# Tuning a helical minibinder against Streptomyces GrpE

The target is protein GrpE from Streptomyces, possibly just one domain of it: MQRDRLAIREIAVANVLSGLLPVLDAIDRAREHGEVTGGLKAVADVLENHLAGLGLETVGMPGEPFDPTRHEAVTHELSDTVQQPTCATVLRRGYRVGDQLLRPAQVSVAEPPDRETSQQPPSHPA

The starting design is an 86-residue minibinder: QKKKKGKTGGKKARIEEDEEIIRIDIVIKKRFKKLLKKIKRIFKKEPFTDGEYKLVKAVLKKIEKLIKSLQKLIKKLRKLLKKLRQ

Modelled complex:
Amino acid sequence: MQRDRLAIREIAVANVLSGLLPVLDAIDRAREHGEVTGGLKAVADVLENHLAGLGLETVGMPGEPFDPTRHEAVTHELSDTVQQPTCATVLRRGYRVGDQLLRPAQVSVAEPPDRETSQQPPSHPA
Amino acid sequence: QKKKKGKTGGKKARIEEDEEIIRIDIVIKKRFKKLLKKIKRIFKKEPFTDGEYKLVKAVLKKIEKLIKSLQKLIKKLRKLLKKLRQ
Repeated sequence: MQRDRLAIREIAVANVLSGLLPVLDAIDRAREHGEVTGGLKAVADVLENHLAGLGLETVGMPGEPFDPTRHEAVTHELSDTVQQPTCATVLRRGYRVGDQLLRPAQVSVAEPPDRETSQQPPSHPA
Repeated sequence: QKKKKGKTGGKKARIEEDEEIIRIDIVIKKRFKKLLKKIKRIFKKEPFTDGEYKLVKAVLKKIEKLIKSLQKLIKKLRKLLKKLRQ
């Protein structure tokens, strides 16, 4: 009972913070276009610092191993440069508060080729 | 120490937990009210393009909605806590 109530409390805090994720996404879109400067940067900094102070953390970083408990693969591609499924780009950031995942990151995944398709010198099988 | 076992132990633990949740939600609400004031001050002092203006207005609206939702949640929890104390 007491553990269940602590989890309910964390979920309630997470649900409150989840309502702000769309505005964080809109700021991310503006940032991608180089449009987070001046007054908008001041607003974004204050907002993001406040949320971090409540325990909000980002999820998803290019180059990290793909983990389906934390990442949602939206697209994927074959890559000779990876040894395991790997997050190539972060299309939408994920967020967590402590152990509570508010949402997974949406990523593109780079995967190593299959042996059947990757072993050919300039042609199909090696 | 002051905690006792028996038939009322679970009820007392629930009351204390619900009181803690209410305290946390009140603190969160106060912090978002402070955040709202800070963003409004920046909004007043800094120049914005039309696109930036719309985005900051959306941020303010979301924070205002969040504060109202927290007020509703606090009221609901207080009602439930009053019922448990009977």

The site is mostly helical and hydrophobic. The binder's first helix runs past the target's Arg9, Val13, Leu54, His50, Val46 and Val43, its loop lies against target Gly39, and its second helix covers target Leu40, Ile27, Val23, Leu20 and Val16.

All structures here are modeled, and the effects on binding are estimates that no experiment has tested. Every substitution is in the binder, and each mutant is made from and compared with the parent, the best design so far.

## 1. Asp18Glu + Glu20Gln + Leu55Gln

For this mutant, predicted binding deteriorates sharply. Binder Leu55 nestles against the target's Ala26, Ile27 and Leu40, whereas Gln55 only grazes that patch. Gln20 trades target Arg9 for a hydrogen bond to Arg5, and position 18 has no steady contact either way. A polar amide on a greasy patch is the likeliest culprit, though it isn't tested alone.

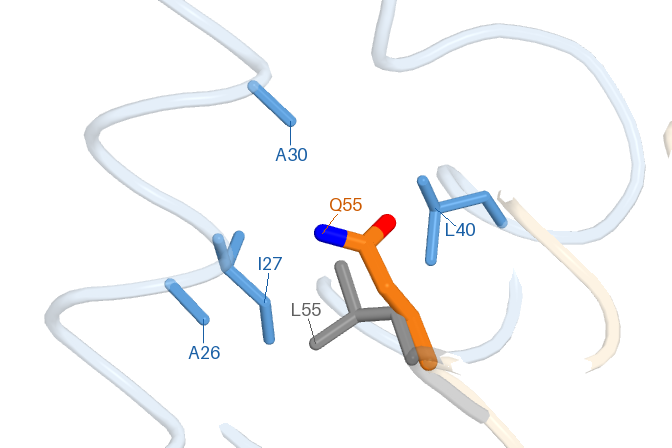
Leu55Gln, old side chain in gray and new in orange, with target Ala26, Ile27, Ala30 and Leu40 in blue. These views use one predicted model apiece and draw its polar contacts as dashes; the text follows the consensus of the predictions, so the two can differ.

## 2. Ile28Leu

With Ile28Leu, the binder is predicted to hold the target more firmly. In the first helix, Ile28 touches only target Val13, while Leu28 also reaches Val16 and Leu54. Binder Ile24 picks up target Ile8 too. Leucine branches farther from the backbone and favors helices, so it plausibly fits this hydrophobic spot better. This mutant becomes the parent.

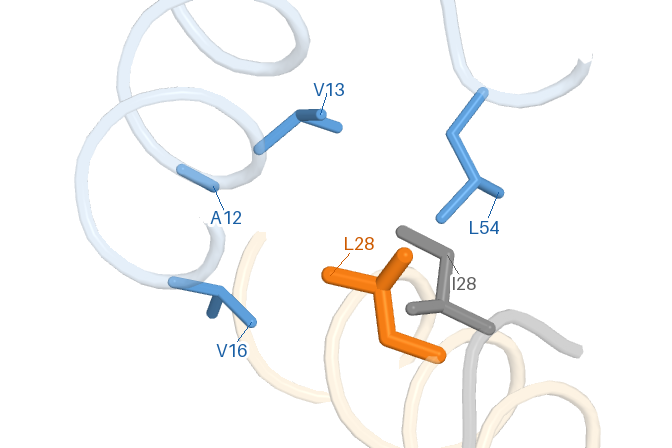
Ile28Leu with target Ala12, Val13, Val16 and Leu54.

## 3. Phe48Met

The Phe48Met mutant is expected to bind on par with the parent, which stays. Both side chains lie against target Gly39 from the binder's loop. Glycine offers little more than backbone, and methionine apparently covers it as well as a ring does.

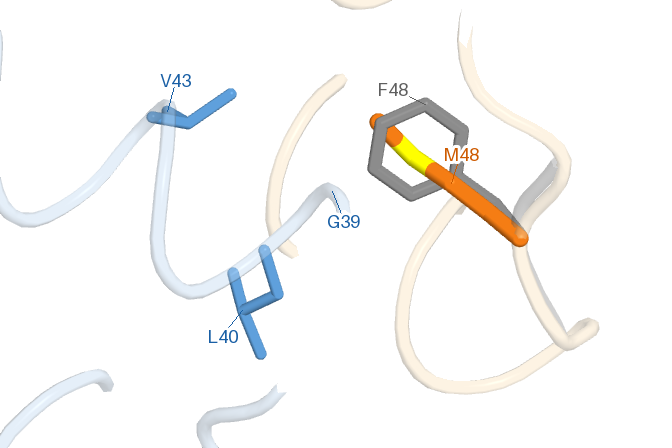
Phe48Met with target Gly39, Leu40 and Val43.

## 4. Lys11Arg

Put simply, Lys11Arg should leave the binder sticking much as before in the model, so it isn't kept. Neither residue at this first-helix position steadily touches the target, and the charge is conserved. Binder Ile24 loses target Ile8 and Ala12, and binder Leu28 loses target Val16, which suggests those contacts are marginal.

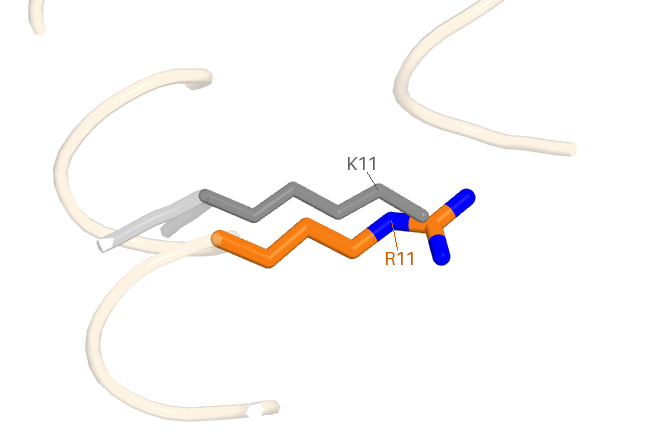
Lys11Arg, with the old binder laid onto the new pose and no target residue near enough to draw.

## 5. Glu17Val + Leu35Tyr + Val56Leu

When it comes to this mutant, predicted binding gets much worse. In the parent, Glu17 meets target Ile8, Leu35 sits among target Val46, Leu47 and His50, and Val56 rests on target Val43. The mutant can't be placed reliably, so its contacts are unknown. Crowding by the larger Tyr35 or Leu56 is a reasonable guess.

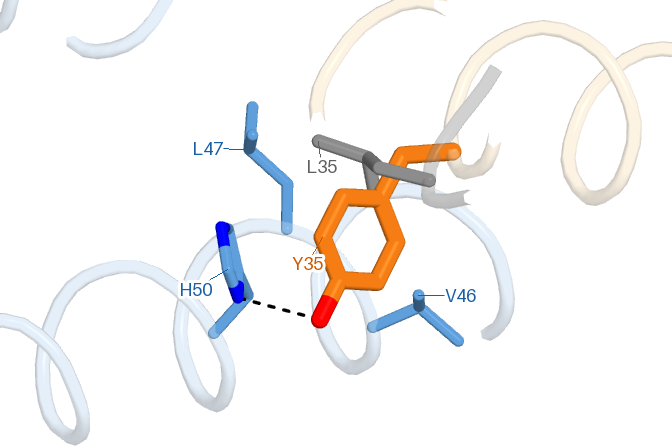
Leu35Tyr with target Val46, Leu47 and His50.

## 6. Leu70Gln

The predicted affinity with Leu70Gln roughly equals the parent's, and Leu70 stays. Either residue touches target Val16 from the second helix. This looks like an edge position, where glutamine's methylenes can supply the contact while its amide stays in water.

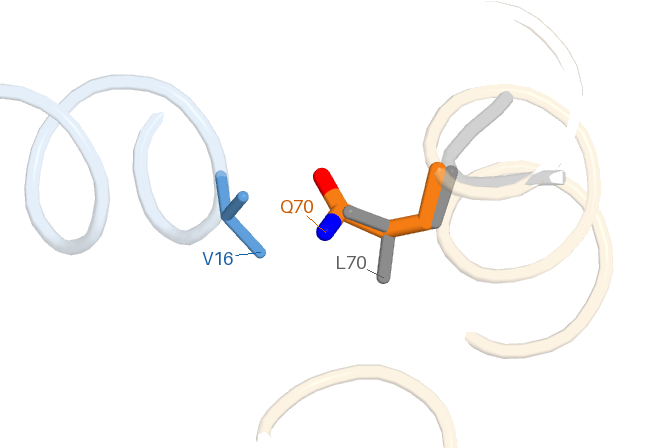
Leu70Gln beside target Val16.

## 7. Lys62Glu

For Lys62Glu, modeled binding persists about unchanged, and the parent stands. Both residues lean on target Val23 from the second helix, so the aliphatic stem probably matters more than the charge. Elsewhere, binder Glu20 gains a salt bridge to target Arg5 while contacts with target Ala12 and Val16 slip.

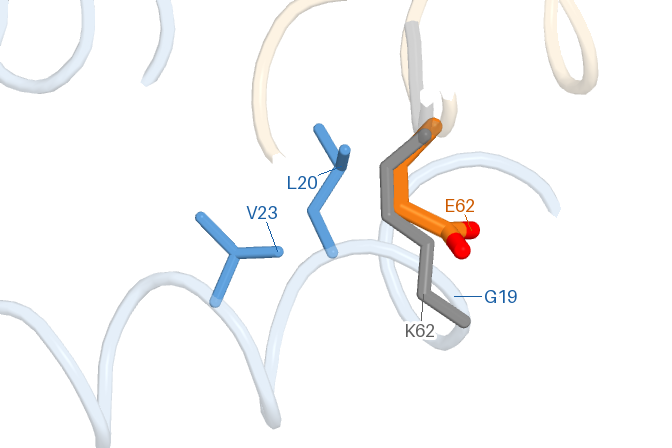
Lys62Glu with target Gly19, Leu20 and Val23.

## 8. Glu20Asp + Phe32Met + Glu52Leu

With these substitutions, the binder is predicted to hold the target far less firmly. Binder Phe32 spans the target's Val16, Leu17, Leu20, His50, Leu51 and Leu54, but Met32 keeps only Val16. Asp20 leaves target Ile8 for a salt bridge to Arg5, and binder Glu17 and Ile24 lose Ile8 too. Leu52 retains target Leu40. Losing the ring may be the main cost, though the blame can't be separated.

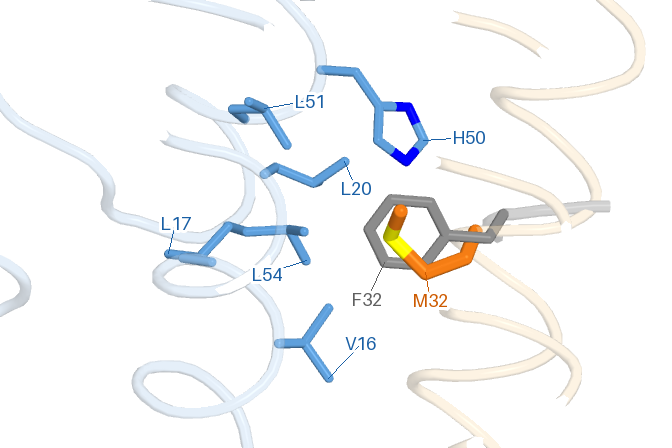
Phe32Met with target Val16, Leu17, Leu20, His50, Leu51 and Leu54.

## 9. Glu46His

The Glu46His mutant is expected to bind about as well as the parent and isn't adopted. Histidine lies against target Gly39 just as glutamate does, so this loop position doesn't seem to need a negative charge.

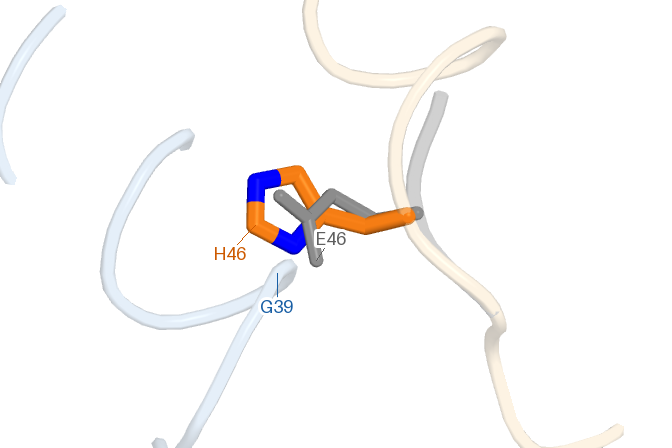
Glu46His beside target Gly39.

## 10. Ile42Thr + Glu52Asp + Ala58Val

In short, this combination makes the modeled binder stick less tightly. Thr42 keeps target Ala42 and Val43, Asp52 keeps target Leu40, and position 58 still only brushes target Val23. The contacts therefore don't explain the drop. Threonine's hydroxyl may suit that nonpolar surface poorly, and all three new residues are weaker helix formers than those they replace.

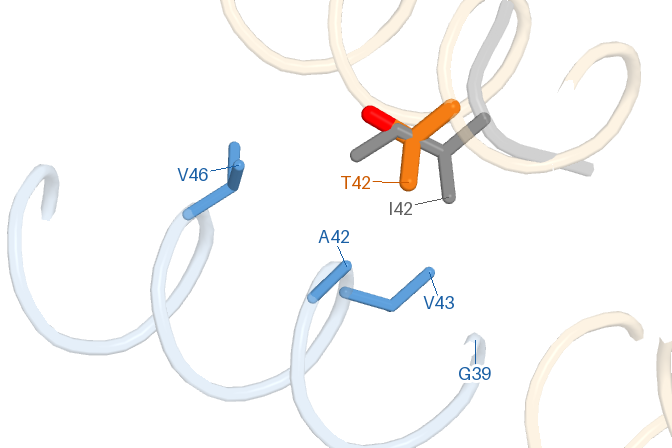
Ile42Thr with target Gly39, Ala42, Val43 and Val46.

## 11. Leu35Ala + Phe48Met + Val59Pro

As for this mutant, predicted binding gets much worse, and the model finds no trustworthy arrangement of the complex. Phe48Met is neutral alone, which points toward the other two. Alanine would leave a gap where Leu35 meets target Val46, Leu47 and His50. Proline would probably distort the second helix where Val59 meets target Val23.

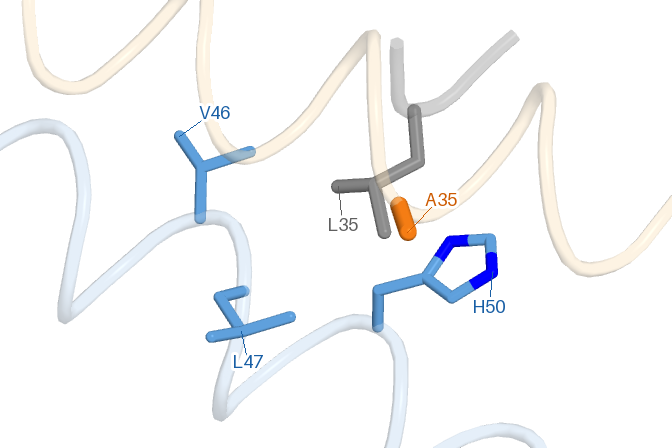
Leu35Ala, with the mutant laid onto the parent's pose, beside target Val46, Leu47 and His50.

## 12. Leu28Tyr

The predicted affinity with Leu28Tyr trails the parent's. Tyrosine reaches the same target residues, Val13, Val16 and Leu54, but binder Ile24 loses target Ile8. The bulky ring and its hydroxyl may fit awkwardly and nudge the helix. Since leucine also beats isoleucine here, shape seems to count for more than size.

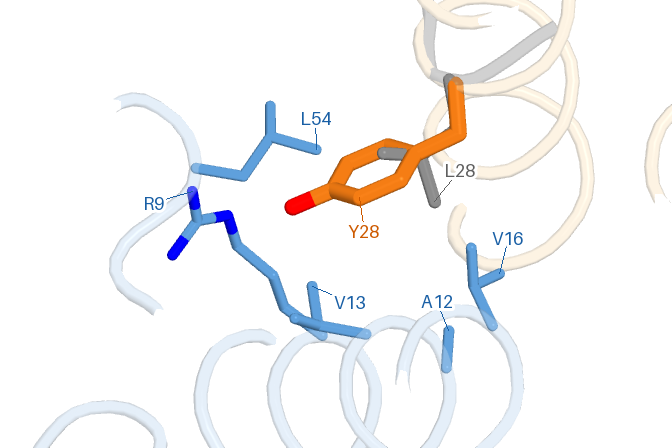
Leu28Tyr with target Arg9, Ala12, Val13, Val16 and Leu54.

## 13. Glu20Asp + Phe32Tyr + Leu66Gly

For this mutant, predicted binding stays about level, so the parent is retained. Tyr32 keeps target Val16, Leu17 and Leu20 and hydrogen bonds to Val16's backbone, but gives up His50, Leu51 and Leu54. Gly66 loses leucine's contacts with target Val16 and Leu20, while Asp20 forms a salt bridge to target Arg5. The polar gains may offset the lost packing. Asp20 is tolerated here, so it is unlikely to explain mutant 8 by itself.

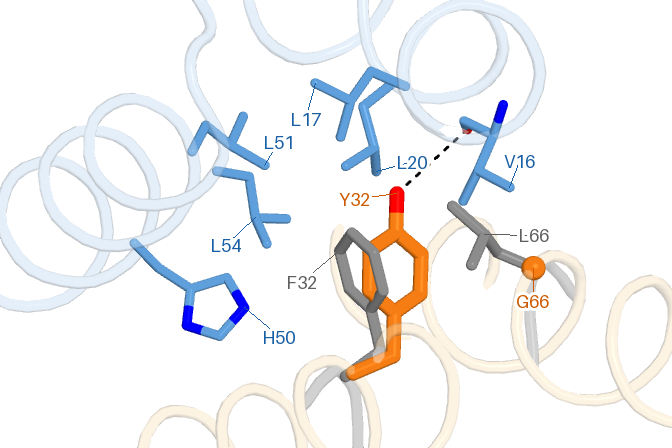
Phe32Tyr and Leu66Gly with target Val16, Leu17, Leu20, His50, Leu51 and Leu54.

## 14. Val27Glu + Glu46Asn + Leu66Arg

With these substitutions, the binder is predicted to grip the target more firmly. Val27 has no steady partner, whereas Glu27 forms a salt bridge to target Arg9. Arg66 keeps target Val16 and Leu20 and adds Gly19, presumably through its long stem. Asn46 stays on target Gly39, and binder Leu28 lets go of target Val16. The new charge pair and longer reach could both help, but neither is isolated. All three substitutions carry forward in the new parent.

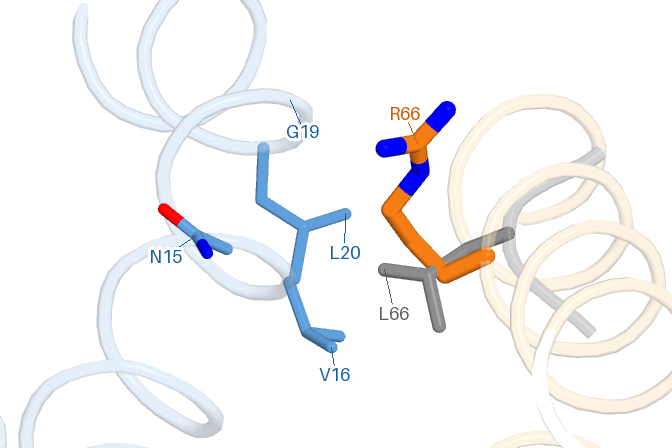
Leu66Arg with target Asn15, Val16, Gly19 and Leu20.

## 15. Ile21Leu

The Ile21Leu mutant is expected to match the parent and isn't kept. In the first helix, Ile21 rests on target Ile8, while Leu21 only skims Ile8 and Ala12. The bridge from binder Glu27 to target Arg9 also disappears at no clear cost, which cautions against crediting it alone for the previous gain.

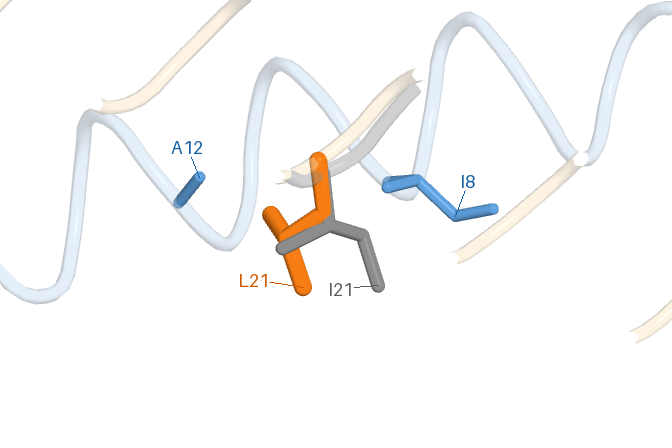
Ile21Leu with target Ile8 and Ala12.

## 16. Ile24Trp

Put simply, Ile24Trp loosens the binder's predicted hold. Ile24 sits against target Ile8 and Arg9, whereas tryptophan shifts to Arg9 and Val13. Binder Glu17 loses target Ile8, and binder Glu27 loses its bridge to target Arg9. Binder Arg31 no longer sits near that like charge, but the relief evidently isn't enough. The large indole probably disturbs the fit along this stretch.

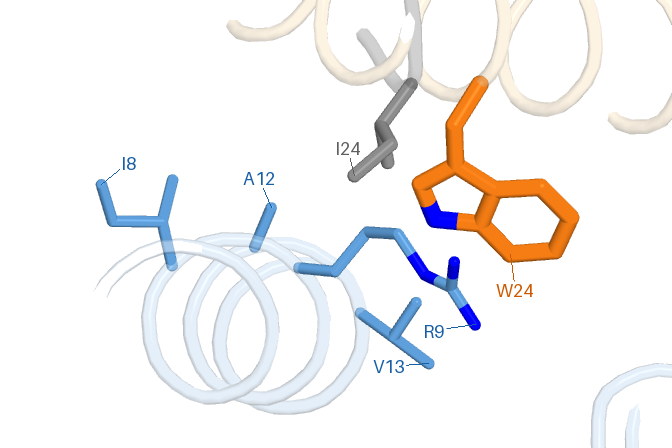
Ile24Trp with target Ile8, Arg9, Ala12 and Val13.

## 17. Phe32His + Glu52Gln + Leu70Ile

When it comes to this mutant, predicted binding stays about where it was, and the parent stands. His32 gives up target Val16, Leu17, Leu20 and Leu54 but touches and hydrogen bonds to His50. Gln52 keeps target Leu40 and adds hydrogen bonds to Thr37 and the backbone of Glu35. Ile70 stays on target Val16, and binder Arg31 loses its backbone hydrogen bond to target His50. Polar gains may again balance lost packing.

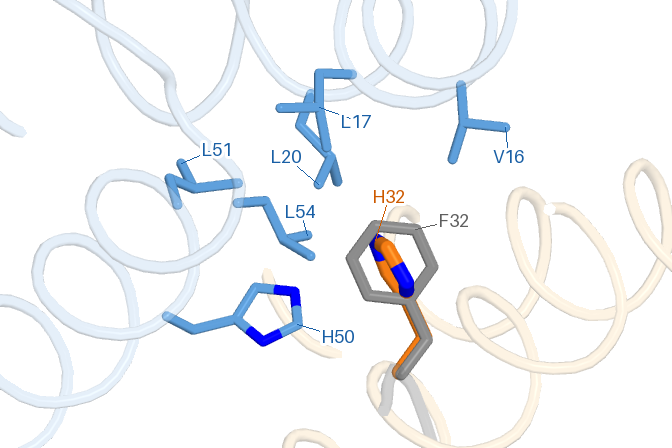
Phe32His with target Val16, Leu17, Leu20, His50, Leu51 and Leu54.

## What this target wants

The best design is mutant 14, which carries Val27Glu + Ile28Leu + Glu46Asn + Leu66Arg. It is predicted to bind better than the starting design, with a confidently modeled interface.

Its sequence is: QKKKKGKTGGKKARIEEDEEIIRIDIELKKRFKKLLKKIKRIFKKNPFTDGEYKLVKAVLKKIEKRIKSLQKLIKKLRKLLKKLRQ

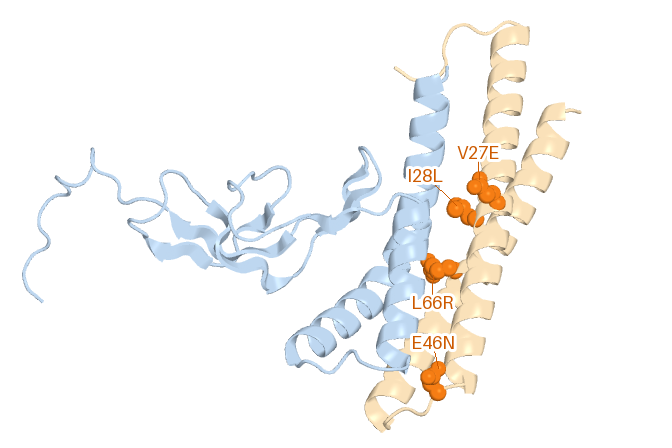
The final complex, target pale blue and binder pale orange, with side chains that differ from the start as orange spheres.

The predictions favor a hydrophobic face of mostly medium-sized side chains. The clearest evidence is for binder Leu28, against target Val13 and Leu54, and for Ile24 over tryptophan, against target Ile8 and Arg9. Binder Leu35, Ile42, Leu55, Val56 and Val59 cover the target's Val23, Ile27, Leu40, Val43 and Val46 and look worth keeping, although they are only changed in combinations. Binder position 32, by target Leu17 and Leu20, seems to prefer a ring: phenylalanine packs broadly, and tyrosine and histidine are tolerated in mutants that add hydrogen bonds.

Around that face, the predictions favor Glu27 near target Arg9, Asn46 at target Gly39 and Arg66 along target Val16 to Leu20, taken as a set. Binder positions 11, 21, 46, 48, 62 and 70 each accept the single substitution tried with little change.

The models argue against bulky aromatics at binder positions 24 and 28. Less directly, they disfavor methionine at 32, resizing Leu35, polar replacements at 42 or 55, and proline within the second helix.